Redesigning a minibinder for a bacterial cupin

The target is a cupin from an Acidobacteriota bacterium.

Target sequence: MNERKVATERLASFGNDYTLIAHREGDGEAELHEREADFFMVQSGTATLVVGGEMVNGKTTAPNEVRGPSIKGGEKKALAAGDVVHIPPRVPHQLLVGAGKEFTYFVIKVVETP

Starting binder: NNSPFFYMSKKEVEKLLKDKKAKAPKGMSLKKAARVLDVLLSKENPTEKEQKEIKNVLVLILKKMYKKYQ

Every structure and outcome here is a model's prediction, not a laboratory measurement.

The first trial makes the substitution K10→R in the binder's first helix. K10 rests against the target's G82 and forms a backbone hydrogen bond with D83. Introducing arginine is predicted to leave binding about the same, so the starting design remains the reference, the best design so far. R10 keeps both contacts, as might be expected of another long, positive side chain.

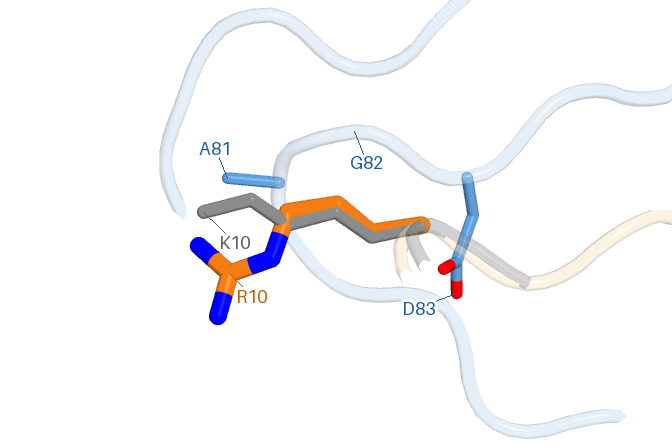
K10→R near the target's A81, G82 and D83, with the old side chain gray, the new one orange and target residues blue. The close-ups each come from a single predicted structure, whose polar contacts are dashed; the description keeps to bonds found in a majority of the models.

Trial 2 tries S9→L, just before that helix, where serine only grazes the target's G82 and D83. Against the reference, the variant ranks far lower for predicted binding. L9 merely brushes D83, while the binder's Y7 loses the target's K77 and its P4 loses V51 and G52. Serine can cap the start of a helix with its hydroxyl, so losing that cap may unsettle the neighboring strand.

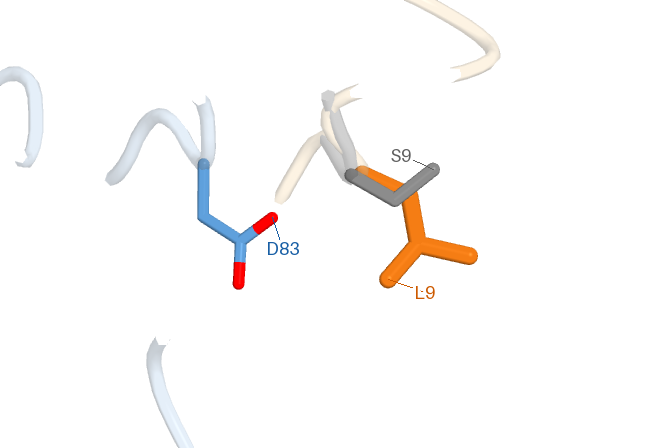
S9→L beside the target's D83.

Trial 3 combines N2→S, D38→K and N45→P. The two asparagines lie in loops without steady target contact. D38, in the second helix, hydrogen-bonds to the target's H86 but sits near the like charge of E112. The binder's modelled hold is essentially unchanged. K38 gives up H86, forms a salt bridge with E112 and leans on A37 and P89, so one polar interaction may simply replace another.

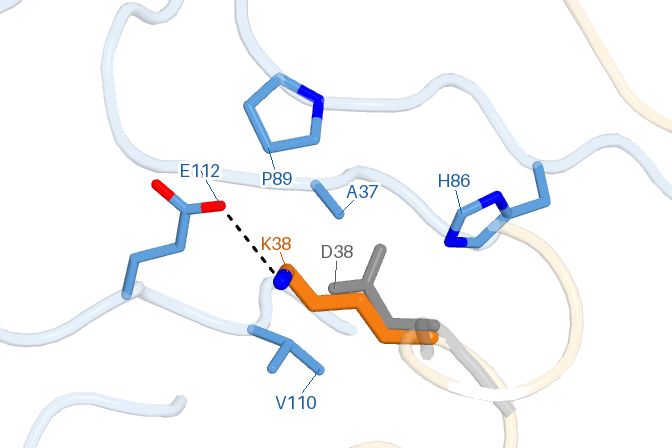
D38→K among the target's A37, H86, P89, V110 and E112.

Trial 4 changes only that aspartate, with D38→H. Taken alone, this substitution is expected to bind about as tightly as the reference. Histidine also abandons the target's H86, hydrogen-bonding to E112 and touching A37, P89 and V110. A longer list of contacts does not guarantee a better prediction.

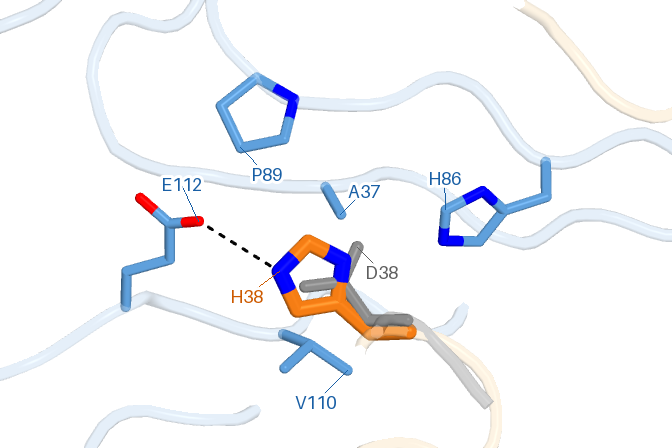
D38→H with the target's A37, H86, P89, V110 and E112.

Trial 5 makes Y7→R, M8→F and S9→G. In the binder's strand, Y7 lies against the target's K77, L79 and D83 and hydrogen-bonds to D83, while M8 pairs backbone to backbone with V84. S9 makes only glancing contact. The prediction is much weaker binding. R7 gains a salt bridge with D83 and a hydrogen bond to the A78 backbone, but loses the ring's packing. F8 keeps the pairing, though the binder's V13 slips off V84. Losing the ring or the serine cap could each be costly, and this trial cannot separate them.

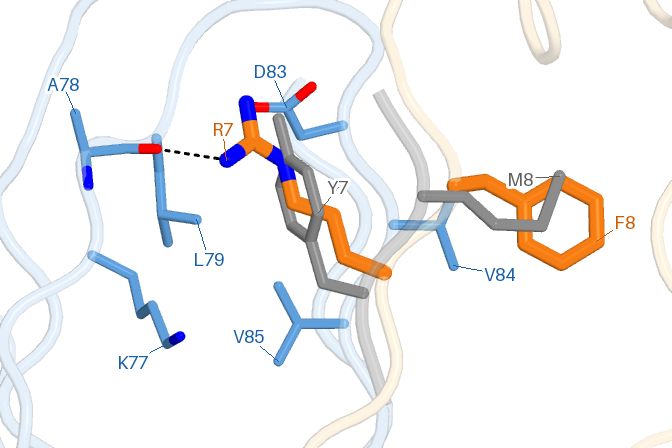
Y7→R and M8→F alongside the target's K77, A78, L79, D83, V84 and V85.

Trial 6 brings together S3→N, D38→N and K68→L. S3, in the opening loop, skims the target's E75, D38 bonds to H86, and K68, in the third helix, just reaches L11. Introducing all three should leave predicted binding roughly intact. N38 keeps the H86 bond without the negative charge, while N3 and L68 meet the target only lightly. Relieving the repulsion with E112 brings no evident gain in this combination.

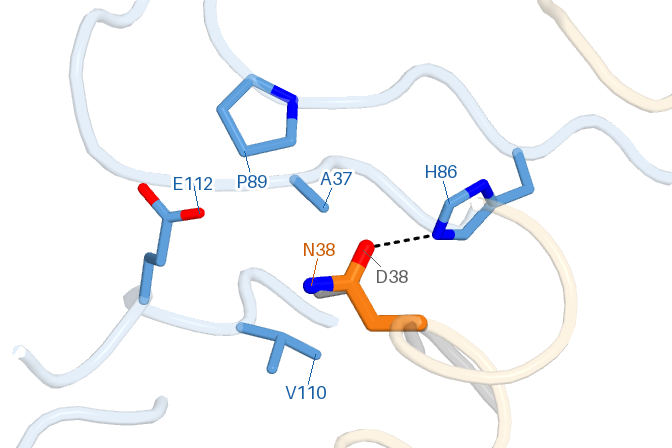
D38→N near the target's A37, H86, P89, V110 and E112.

Trial 7 is K68→Y, replacing the lysine that grazes the target's L11. The variant ranks level with the reference for computed binding. The ring settles against the target's F14, T19 and F106. Meanwhile, the binder's K31 moves from F14 to D17, V110 and V111, and its F6 loses side-chain contact with H86. These gains and losses may cancel.

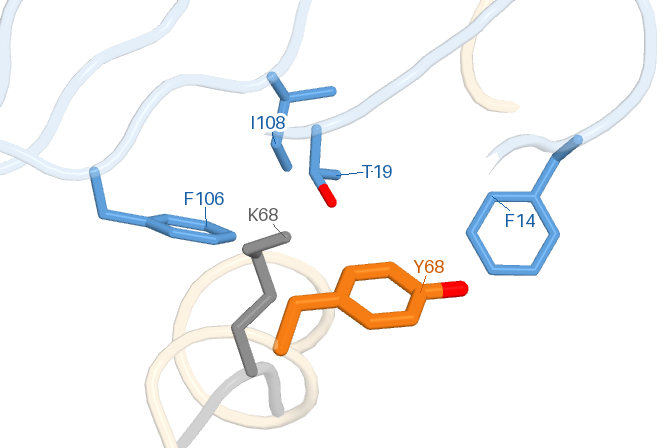
K68→Y with the target's F14, T19, F106 and I108, the old binder overlaid on the new pose.

Trial 8 makes M8→N, L30→Y and K68→V. M8 pairs with the target's V84, L30 in the second helix touches I108, and K68 brushes L11. The binder's predicted hold is far weaker. N8 retains the backbone pairing and Y30 adds F14, but V68 has no steady contact and the binder's R35 loses its packing against V110. Asparagine's poor strand propensity or crowding by tyrosine could be responsible, though neither is tested alone.

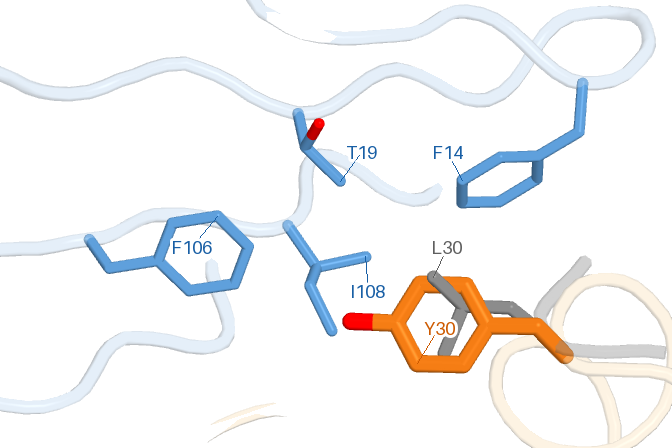
L30→Y among the target's F14, T19, F106 and I108.

Trial 9 tries K31→E, D38→H and S42→A, all in the second helix. K31 lies against the target's F14, D38 bonds to H86, and S42 has no steady partner. Taken together, they are expected to match the reference. H38 repeats its contacts from trial 4, and A42 stays clear of the target. E31 still touches F14, suggesting that this contact does not depend on charge.

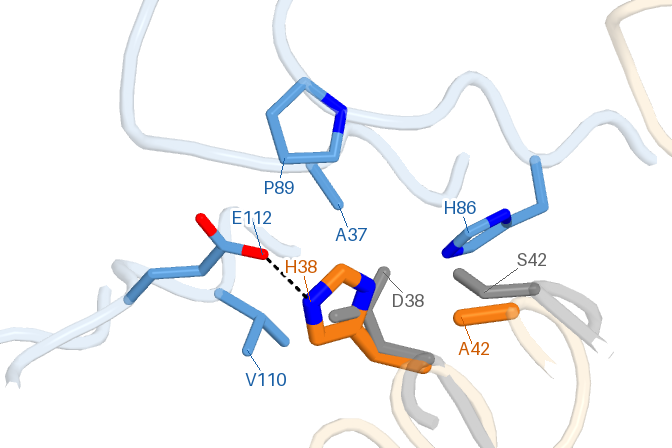
D38→H and S42→A, shown with the target's A37, H86, P89, V110 and E112.

Trial 10 combines D38→E, L41→V and M65→R. D38 and L41 both meet the target's H86, while M65, in the third helix, covers F39, M41 and F106. The computed verdict is weaker binding. E38 keeps the hydrogen bond and reaches V110, and V41 still touches H86, but R65 loses F39. Putting a charge on this hydrophobic patch is a plausible cause, although the other substitutions may contribute.

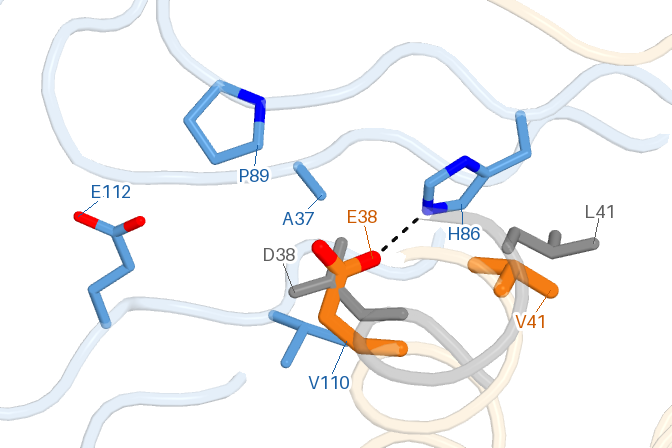
D38→E and L41→V near the target's A37, H86, P89, V110 and E112.

Trial 11 makes F5→L, R35→Y and L58→M. F5, in the opening loop, nestles among the target's L49, V51, E75 and K77. R35, in the second helix, forms a salt bridge with D17, touches V110 and hydrogen-bonds to the V111 backbone. L58, in the third, rests on F39. Introducing this set is predicted to leave binding much as it was. L5 keeps all but E75, and M58 keeps F39, so similar hydrophobic side chains seem to serve. Y35 loses arginine's polar bonds, and the contacts do not explain why that is tolerated.

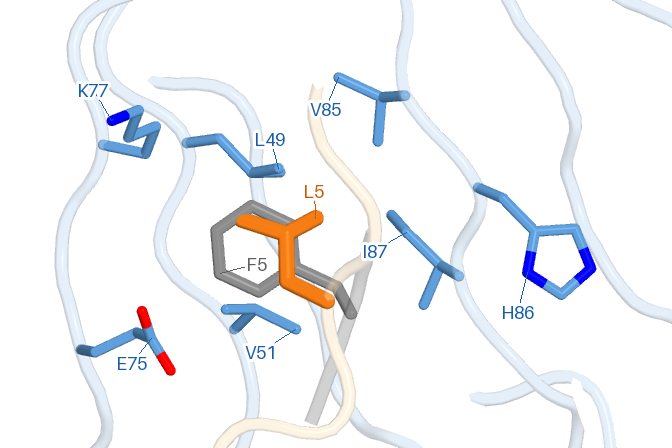
F5→L with the target's L49, V51, E75, K77, V85, H86 and I87.

Trial 12 is K10→Q, at the lysine that meets the target's G82 and D83. Compared with the reference, it ranks about equally for predicted binding. Glutamine preserves both contacts, as arginine did. The hydrogen bond involves backbone, which probably explains why the charge is dispensable.

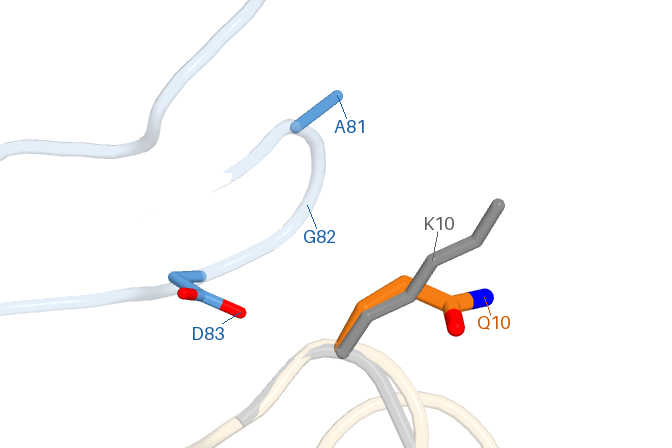
K10→Q beside the target's A81, G82 and D83.

Trial 13 tries V13→T, L62→W and M65→I. V13, in the first helix, sits against the target's V84. L62, in the third, grazes F39 and V84, and M65 covers F39, M41 and F106. The modelled hold is weaker. W62 presses on G82 and V84, but T13 largely withdraws, and the binder's positions 58, 61 and 65 all lose F39. The bulky tryptophan or branched isoleucine may shift the third helix, and the more polar threonine may suit V84 less well.

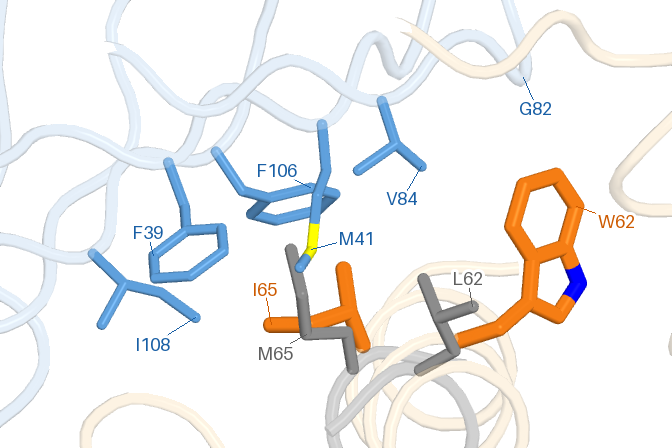
M65→I and L62→W among the target's F39, M41, G82, V84, F106 and I108.

Trial 14 combines A22→F, K31→D and D38→E. A22 lies in a loop without steady target contact, K31 touches the target's F14, and D38 bonds to H86. As a whole, the variant is expected to bind more tightly, and it becomes the reference with all three substitutions. F22 has no steady contact, D31 keeps F14, and the longer E38 holds H86 while reaching V110. The binder's F6 also gains F39, and its L62 closes on V84. Better seating may explain the gain, but no single substitution earns the credit. E38 made the same contacts in trial 10, where the prediction fell.

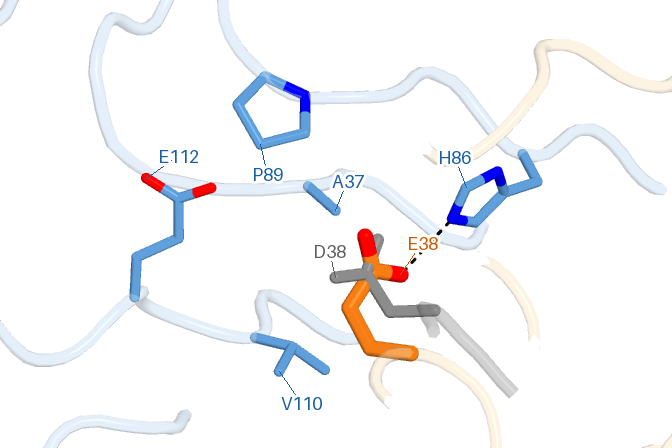
D38→E with the target's A37, H86, P89, V110 and E112.

Trial 15 makes M8→I, at the strand residue whose backbone pairs with the target's V84. The prediction is improved binding, so I8 is carried into the reference. The pairing stays the same, and the contacts alone do not explain the gain. Isoleucine's branched side chain favors strands and may steady this one. Phenylalanine and asparagine generally do so less, though both appeared here only alongside other changes.

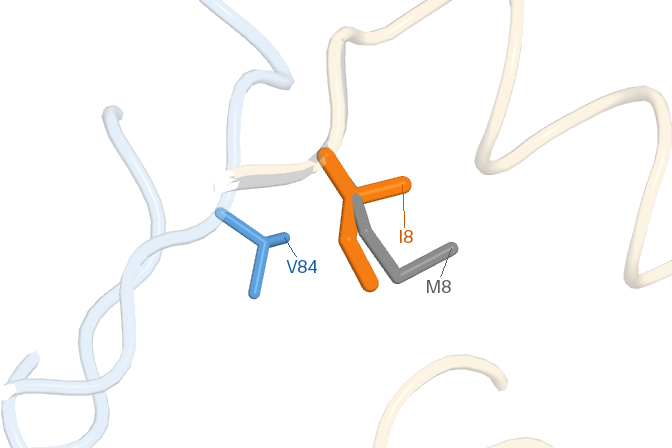
M8→I next to the target's V84.

Trial 16 tries N1→S, V13→A and L30→N. In the current reference, N1 hydrogen-bonds to the target's E112, V13 touches V84, and L30 lies against F106 and I108. Introducing the three is predicted to lower binding, so the reference stands. S1 and A13 have no steady contact, and N30 trades its hydrophobic partners for a hydrogen bond to D17. That bond probably cannot repay the combined losses.

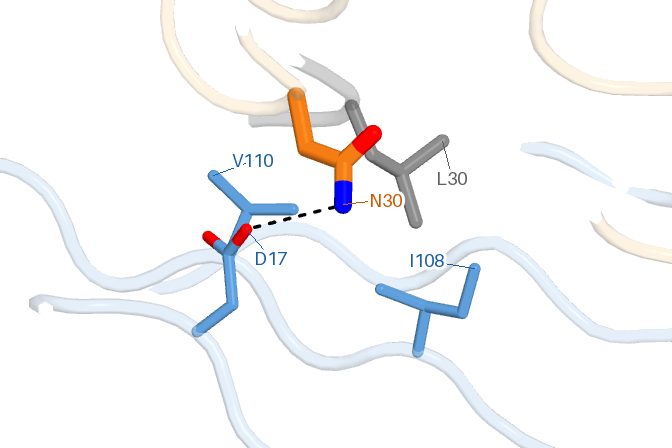
L30→N with the target's D17, I108 and V110, the old binder overlaid on the new pose.

The best design is the one from trial 15, carrying M8→I, A22→F, K31→D and D38→E. Its predicted binding ranks far above the start, and its modelled interface is confident.

Final binder: NNSPFFYISKKEVEKLLKDKKFKAPKGMSLDKAARVLEVLLSKENPTEKEQKEIKNVLVLILKKMYKKYQ

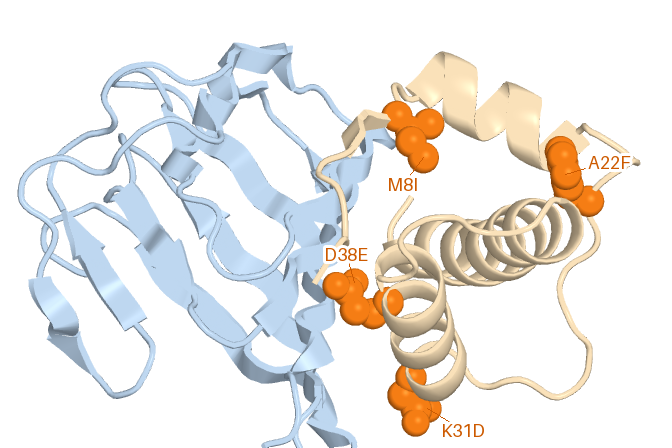
The final complex, with the target pale blue, the binder pale orange and side chains that differ from the start as orange spheres.

For this target, the predictions favor a binder strand paired with the target's V84 and H86, with isoleucine at binder position 8 and serine at 9. Tyrosine at 7 and a sizeable hydrophobic residue at 5 cover the neighboring surface around the target's L49, V51, K77 and L79. The helices should present hydrophobic side chains: V13 and L62 toward the target's V84, L30 toward F106 and I108, and L37, L58, I61 and M65 toward the patch around F39. Glutamate at binder position 38 suits the target's H86 and V110 in the best design, although several polar residues are tolerated there, and positions 10 and 68 also allow some variety.

The clearest thing to avoid is leucine in place of the binder's S9. Evidence from combined substitutions also argues against removing the Y7 ring, shrinking V13 or making it polar, and replacing L30 or M65 with residues that are polar or differently shaped. In these predictions, a new salt bridge or hydrogen bond does not make up for disturbed hydrophobic packing.